Client: The target is ApaG, annotated as a cobalt and magnesium efflux protein, from a gammaproteobacterium. My nanobody sits against its beta strands and neighboring loops.

Target sequence: MEASEFIKIDVTTSYIREQSDPVCGRYVFSYSIKIRNDGDERVRLLRRYWHIRDEIGKIQEVNGDGVVGQKPVILPKQTFEYTSAAIISTETGTMRGNYEMEYLSGEKFIAPVDPFLLAIPHVTH

Starting nanobody: EVQLVESGGGLVQAGGSLRLSCVASGIDISINELAWYRQPPGNERDWVATIAFGFTYYADSVKGRFTVSRDNAKNTLYLQMNSLEPEDTATYYCWDEDHKIWGQGTLVTVSS

Structure prediction before any mutation:
């Protein structure tokens, strides 16, 4: 059974109107990530990767150590949550990626994040 | 071109306060993930605080004493440091996670 099958990732997004400027092609979205460890071993989040694509095909890639300055340890049955933001040039886009995780032993694995939508409310009908 | 310039460091006695500033140019910092790091003498650079969107995150060693904030009108990141301890002595750096850029640093010395 793949180690990533025990890491459950839920994403909630919101359009941030007061930080956006559509006239200048600036659309800001928050994303809140919940990472639940359903396994029986503790894991540590080491790195993140994001692939962000807007509706005209512009791609942004994000690689970084940790999340929000942290490399959290997530104990069995524990959930870690954080919120950050992304900017795209169009009213909609998609975001996907993964986290690189590590067991106490030092063995590493990838926990994928399924694609999720970034969209302003009136274009999601 | 993106630049980050820190200021506000100096010598302060234990129990005192300082406010550090990091002025950004060439970017809109209103939603960027920005952080403060510090490098104590002879040691590696340690994470201090992060501001991402409207959320703030702190290292355990500074929680309750330090406050990170930003002023969008001035395009400036701040670190308010209260109840300073000698262990807070370090060069403090501003970091923009989105652009992967460091400032040049500002030295804080806390005397006992």
């Amino acid at each position: 059974m793949e180690a990533s099958e025990f890491i459950k990732i839920d994403v909630t997004t919101s359009y941030i109107r007061e930080q956006s400027d559509p006239v200048c092609g600036r659309y800001v979205f928050s994303y809140s990530i919940k990472i639940r460890n359903d396994g029986d071993e503790r894991v540590r989040l080491l790195r993140r990767y994001w692939h962000i694509r807007d509706e005209i095909g512009k791609i942004q890639e994000v690689n970084g150590d940790g999340v929000v300055g942290q490399k959290p340890v997530i104990l069995p049955k524990q959930t870690f949550e954080y919120t950050s933001a992304a900017i795209i040039s169009t009213e909609t886009g998609t975001m996907r990626g993964n986290y690189e995780m590590e067991y106490l032993s030092g063995e590493k694995f990838i926990a994928p994040v399924d694609p999720f939508l970034l969209a302003i409310p009136h274009v999601t009908h | 071109e993106v630049q980050l310039v820190e200021s506000g460091g100096g010598l302060v006695q234990a129990g005192g306060s300082l406010r550090l500033s990091c002025v950004a140019s060439g970017i809109d910092i209103s939603i960027n993930e920005l952080a403060w790091y510090r490098q104590p003498p002879g040691n590696e650079r340690d994470w201090v605080a992060t501001i991402a969107f409207g959320f703030t995150y702190y290292a355990d060693s500074v929680k309750g004493r330090f406050t990170v904030s930003r002023d969008n009108a001035k395009n400036t990141l701040y670190l308010q440091m209260n109840s300073l301890e000698p262990e807070d002595t370090a060069t403090y750096y501003c970091w923009d996670e989105d652009h992967k850029i460091w400032g040049q640093g500002t030295l804080v010395t806390v005397s006992s």

Consultant: Both the structures and the binding outcomes here come from computation, not measurement. Numbering runs sequentially along each chain, without an antibody scheme.

Client: Take binder Tyr57 to Asn, in CDR2. The tyrosine rests on target Val68 and hydrogen-bonds to the backbone of target Thr83.

Consultant: Predicted binding is greatly reduced, and no reliable pose emerges. Asparagine is probably too short to do both jobs.

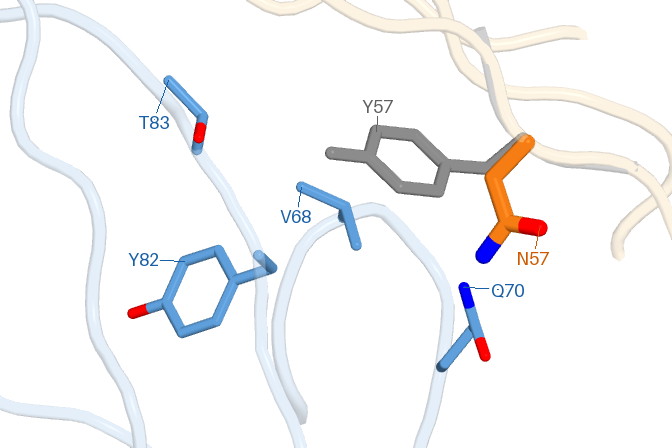
Tyr57 to Asn near target Val68 and Thr83, with the old side chain gray, the new one orange and target residues blue. Dashes in these pictures mark polar contacts in a single prediction; the description keeps to bonds found in a majority of the models.

Client: What about Lys100 to Asp, in CDR3? The lysine hydrogen-bonds to target Asn63's backbone and lies near the like charge of target Arg48.

Consultant: The calculation strongly disfavors it. Aspartate finds no lasting partner, although binder Glu33 gains a bond to target Val68's backbone. Lysine's hydrogen bond may outweigh the repulsion.

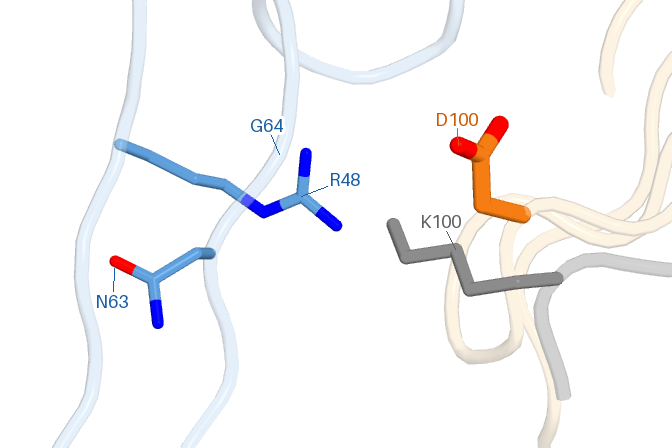
Lys100 to Asp near target Arg48 and Asn63.

Client: Consider Ile31 to Leu, Glu33 to Gln and Gly54 to Arg. On the target, Ile31 touches Gln19, Val28 and Ile87, while Glu33 touches Val68 and hydrogen-bonds to Ser84. Gly54 has no steady partner.

Consultant: Predicted affinity is far lower. Leucine meets target Arg26 and Ile87, arginine forms a salt bridge with target Glu18, and glutamine only grazes the surface. Losing the Ser84 bond may matter, but the edits are not separated.

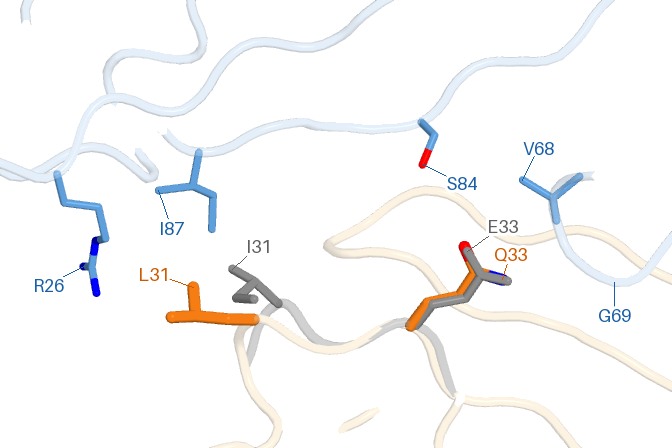
Ile31 to Leu and Glu33 to Gln near target Arg26, Val68, Ser84 and Ile87.

Client: And Phe55 to Leu, where the ring lies against target Thr83?

Consultant: That is less likely to bind, by the model. Leucine still touches Thr83, so the contacts don't explain it, though a flat ring may cover more surface.

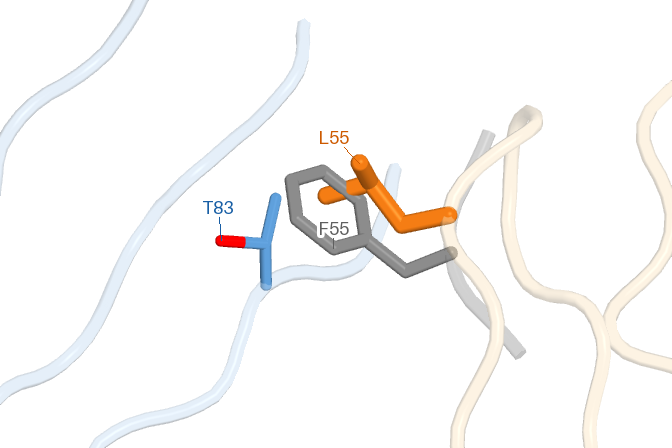
Phe55 to Leu beside target Thr83.

Client: Suppose we combine binder Ser30 to Asn, Thr50 to Leu and Tyr57 to His. The serine hydrogen-bonds to target Arg26. Thr50 touches target Val68 and bonds to its backbone, with Tyr57 alongside.

Consultant: The design is heavily disfavored by the calculation, with no dependable pose. Three hydrogen-bonding residues change together, so none takes the blame alone.

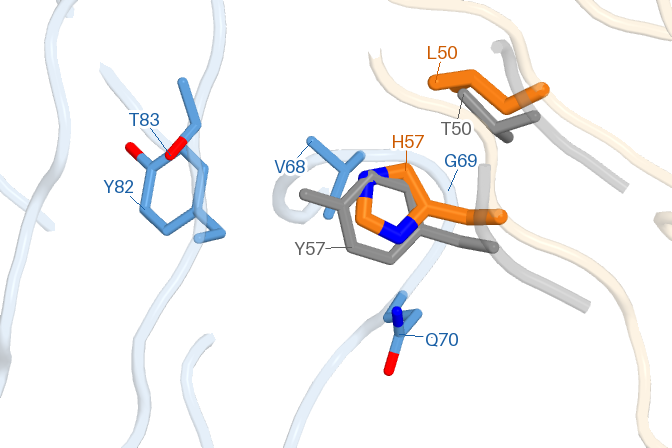
Tyr57 to His and Thr50 to Leu near target Val68 and Thr83.

Client: How does Glu33 to Phe fare, given the glutamate's contacts with target Val68 and Ser84?

Consultant: Predicted binding is sharply reduced, and the placement becomes uncertain. The ring cannot make the Ser84 hydrogen bond and may crowd the site.

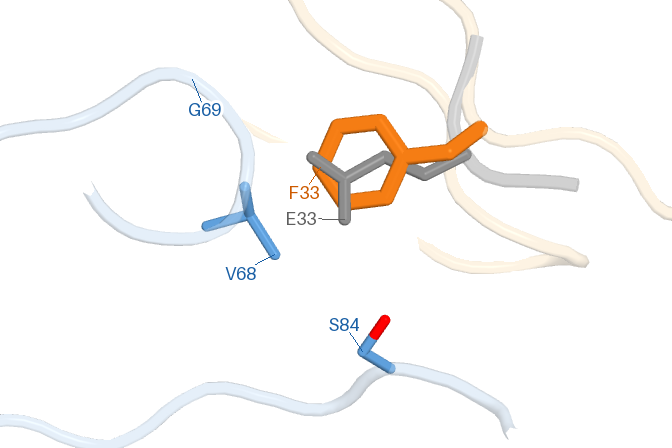
Glu33 to Phe near target Val68 and Ser84.

Client: What about Lys100 to Ala, replacing the charge near target Arg48 and the donor to target Asn63?

Consultant: Predicted affinity is much lower. Alanine makes no steady contact. As with aspartate, the likely cost is lysine's reach to that backbone.

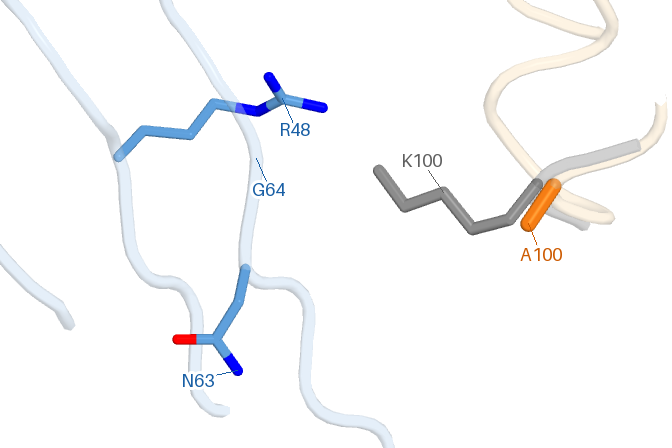
Lys100 to Ala near target Arg48 and Asn63.

Client: Take Phe53 to Leu. The ring contacts target Ile16, Ser30 and Ala85.

Consultant: Predicted binding is improved, making this the current lead. Leucine keeps Ser30 and Ala85 but gives up Ile16. A smaller hydrophobic group may settle more easily, though the contacts alone don't explain the gain.

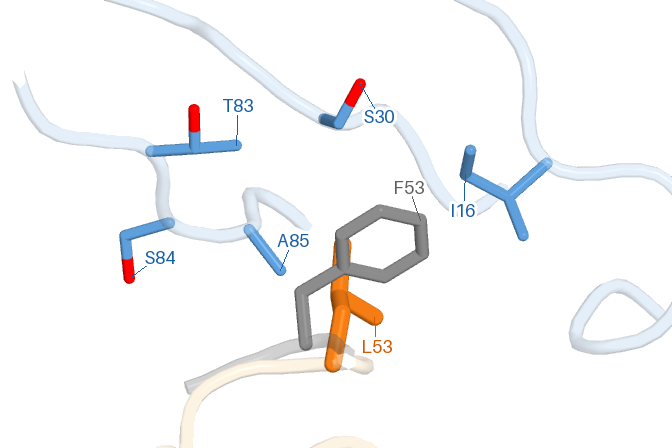
Phe53 to Leu near target Ile16, Ser30 and Ala85.

Client: On that lead, try Thr50 to Asn and Leu53 to Asp. They touch target Val68, and target Ser30 and Ala85, respectively.

Consultant: By the model, this is far less likely to bind, and its pose is unresolved. Burying aspartate's charge could be costly, as could losing threonine's fit.

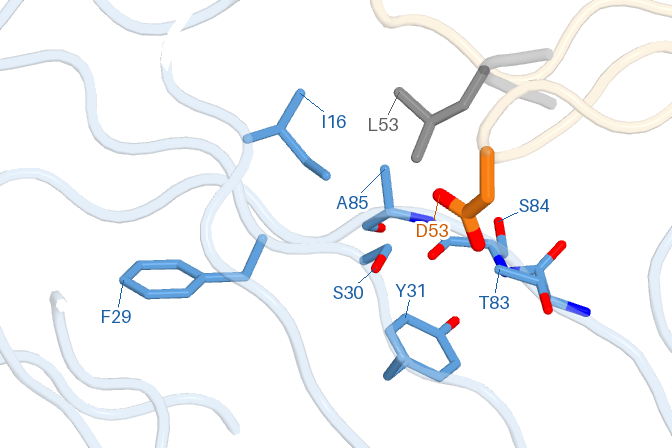
Leu53 to Asp near target Ile16, Ser30 and Ala85.

Client: And Thr50 to Glu with Tyr57 to Leu? Both original residues touch target Val68 and bond to target backbone, and Tyr57 now also meets target Tyr82.

Consultant: The calculation strongly disfavors the pair and gives no trustworthy pose. Neither replacement has a hydroxyl, which may cost both hydrogen bonds.

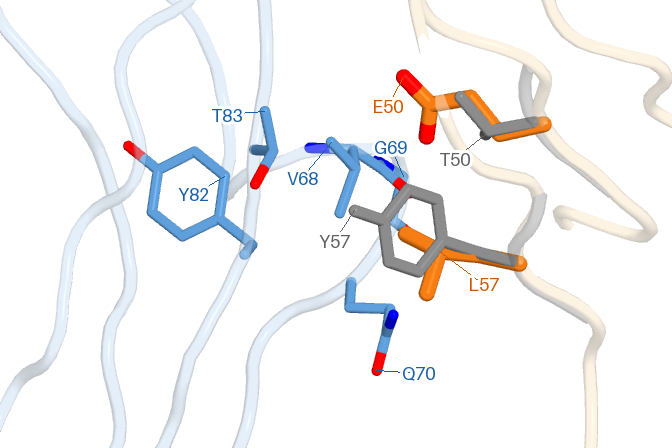
Tyr57 to Leu and Thr50 to Glu near target Val68, Tyr82 and Thr83.

Client: What does Glu33 to Arg do, where the glutamate touches target Val68 and bonds to target Ser84?

Consultant: Predicted binding is greatly reduced. Arginine bonds to Ser84 and target Ala85's backbone, but approaches the positive target Arg48. Binder Glu97 stops packing against Arg48, Lys100 moves away from it, and Ala52 leaves Ser84. Repulsion and bulk plausibly unsettle the interface.

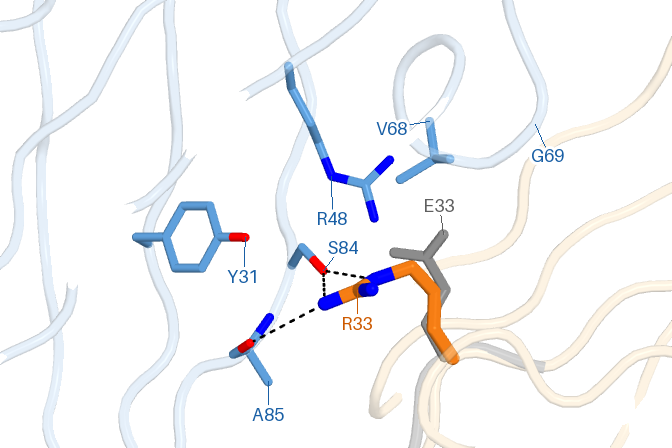
Glu33 to Arg near target Arg48, Ser84 and Ala85.

Client: Consider Asp28 to Ile and Thr50 to Ile. Asp28 forms a salt bridge with target Arg26, and Thr50 bonds to target Val68's backbone.

Consultant: Predicted affinity is far lower, without a convincing pose. Isoleucine can make neither polar interaction, and either loss might be responsible.

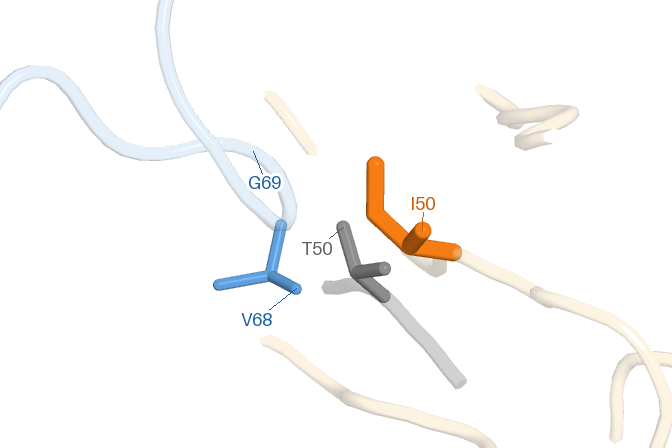
Thr50 to Ile near target Val68 and Gly69.

Client: What about Ile31 to Leu, Gly54 to Arg and Phe55 to Trp? Ile31 touches target Gln19, Val28 and Ile87, Gly54 has no regular contact, and Phe55 touches target Thr83.

Consultant: The calculation favors this, and all three edits enter the current lead. Leu31 adds target Arg26, Trp55 adds target Ser30, and Arg54 brushes target Ile16. Leu53 shifts from target Ser30 to Val28, and binder Asp28 loses its salt bridge. Broader packing may compensate. Two of these edits appeared earlier alongside Glu33 to Gln, casting suspicion on that glutamine, though the background differed.

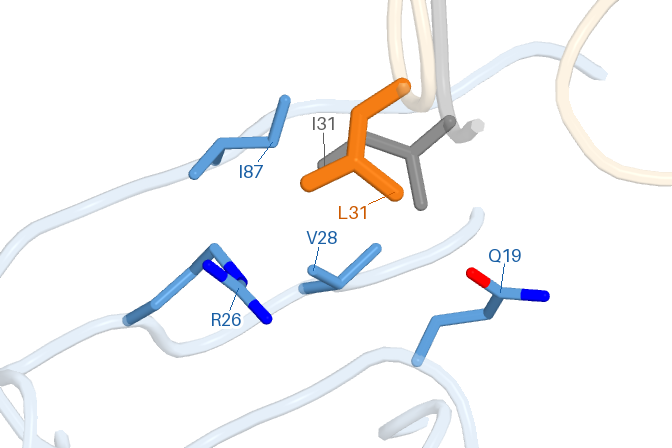
Ile31 to Leu near target Gln19, Arg26, Val28 and Ile87.

Client: From there, take Ala52 to Ser, Arg54 to Lys and Tyr57 to Phe. On the target, Ala52 touches Ser84, Arg54 skims Ile16, and Tyr57 engages Val68, Tyr82 and Thr83.

Consultant: That is much less likely to bind, by the model. Ser52 hydrogen-bonds to Ser84 and Lys54 grazes target Glu18, but Phe57 keeps only Val68. The missing tyrosine hydroxyl is a plausible cause, though it is not isolated.

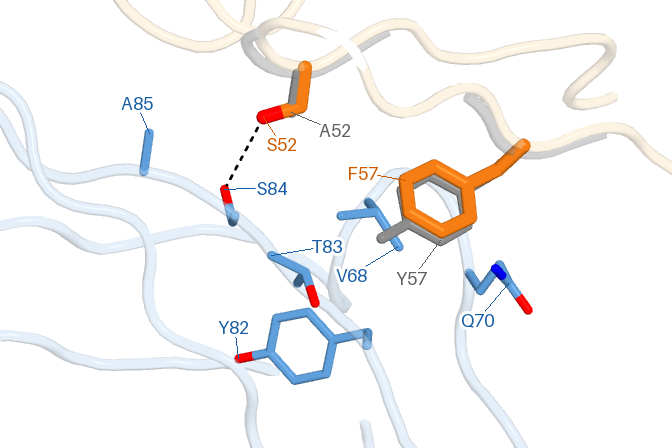
Tyr57 to Phe and Ala52 to Ser near target Val68, Thr83 and Ser84.

Client: And Glu33 to Phe, Arg54 to Tyr and Trp55 to Tyr? Glu33 started out bonded to target Ser84, Arg54 brushes target Ile16, and Trp55 covers target Ser30 and Thr83.

Consultant: Predicted binding is sharply reduced, with no settled pose. Phe33 was strongly disfavored alone, so this says little about the tyrosines.

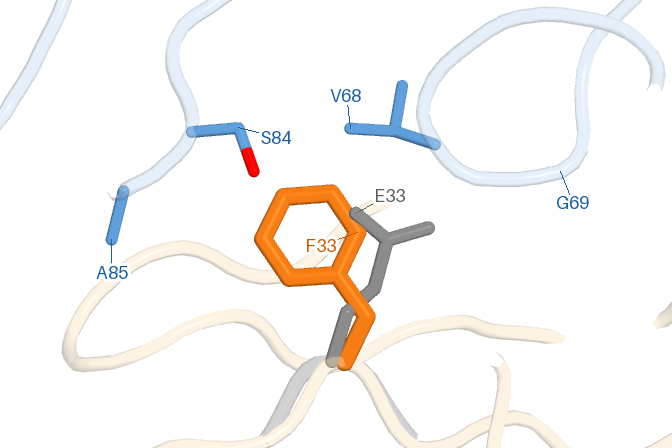
Glu33 to Phe near target Val68, Ser84 and Ala85.

Client: Try Leu31 to Trp, Leu53 to Tyr and Tyr57 to Val. Both leucines touch target Val28 and its surroundings, while Tyr57 bonds to target Thr83.

Consultant: The calculation heavily disfavors it and cannot place it reliably. The two rings may crowd each other, and valine cannot supply tyrosine's hydrogen bond.

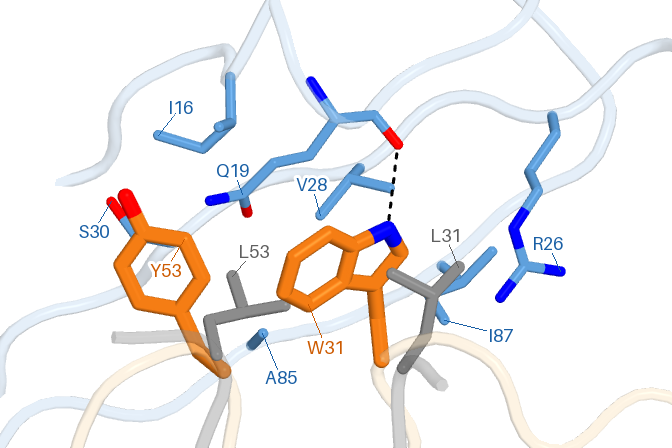
Leu53 to Tyr and Leu31 to Trp near target Val28, Ala85 and Ile87.

Client: How about Leu31 to His, Arg54 to Lys and Tyr57 to Val? Leu31 lies on the target patch around Val28, Arg54 skims target Ile16, and Tyr57 spans target Val68 to Thr83.

Consultant: Predicted affinity is much lower, again without a credible pose. Losing Tyr57 could suffice, and polar histidine may suit that patch poorly.

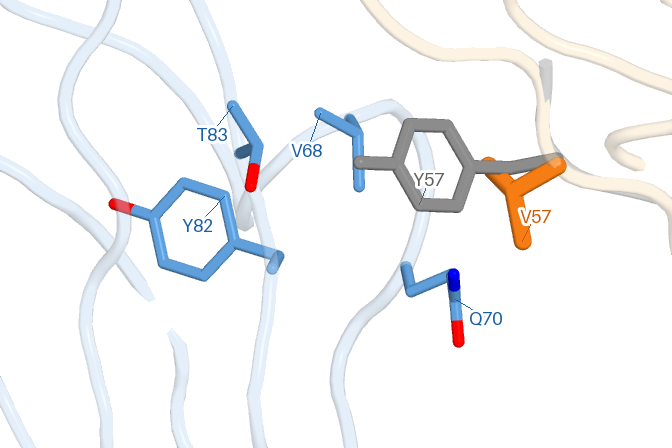
Tyr57 to Val near target Val68, Tyr82 and Thr83.

Client: Consider Ala52 to Val and His99 to Asn. Ala52 touches target Ser84, and His99 has no steady target contact.

Consultant: This is more likely to bind, by the model, and becomes the current lead. Valine stays against Ser84, while asparagine remains unengaged. Valine may fill the space better, but either edit could contribute.

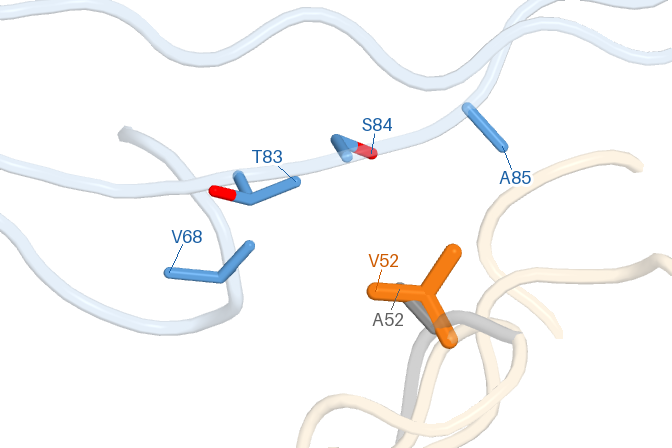
Ala52 to Val near target Val68, Ser84 and Ala85.

Client: What about Leu31 to Gly, Thr50 to Ala and Tyr57 to Phe? Leu31 touches target Gln19, Arg26, Val28 and Ile87, while Thr50 and Tyr57 bond to target backbone around Val68 and Thr83.

Consultant: Predicted binding is greatly reduced. Glycine and alanine make only glancing contacts, and phenylalanine keeps target Val68 and Tyr82 without the hydrogen bond. Binder Ser30 gains a backbone-mediated bond to Arg26 and Val52 reaches target Ala85, apparently too little to compensate.

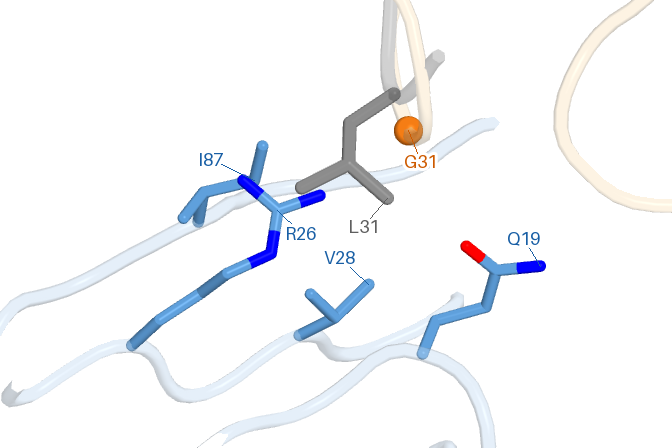
Leu31 to Gly near target Gln19, Arg26, Val28 and Ile87.

Client: Which design comes out best overall?

Consultant: The one carrying Ile31 to Leu, Ala52 to Val, Phe53 to Leu, Gly54 to Arg, Phe55 to Trp and His99 to Asn. Its predicted binding is far better than the start's, with a confidently modeled interface.

Final nanobody: EVQLVESGGGLVQAGGSLRLSCVASGIDISLNELAWYRQPPGNERDWVATIVLRWTYYADSVKGRFTVSRDNAKNTLYLQMNSLEPEDTATYYCWDEDNKIWGQGTLVTVSS

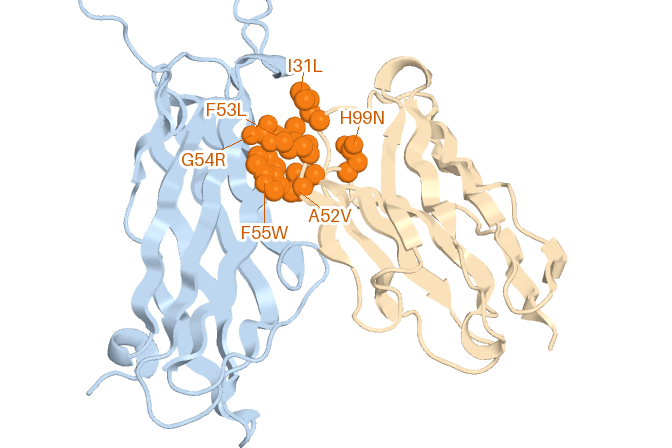
The final complex, with the target pale blue, the binder pale orange and side chains that differ from the start as orange spheres.

Client: So what does this target want from a binder?

Consultant: The predictions favor aliphatic side chains at binder positions 31 and 53, around target Val28, a compact hydrophobic residue at 52 against target Ser84, and an aromatic at 55 over target Thr83. They favor keeping Thr50 and Tyr57, which combine packing on target Val68 with hydrogen bonds to target backbone, although Thr50 never changes alone. Lys100 supplies another such bond, to target Asn63. Binder Trp47, against target Gly69 and Gln70, and Glu97, paired with target Arg48, complete the interface but are never varied.

Keep Glu33 too, even though it is not among the final design's main contacts. The predictions argue against a bulky or positive residue there, shortening Lys100, or replacing Tyr57, and they suggest caution with charges or large rings at 53.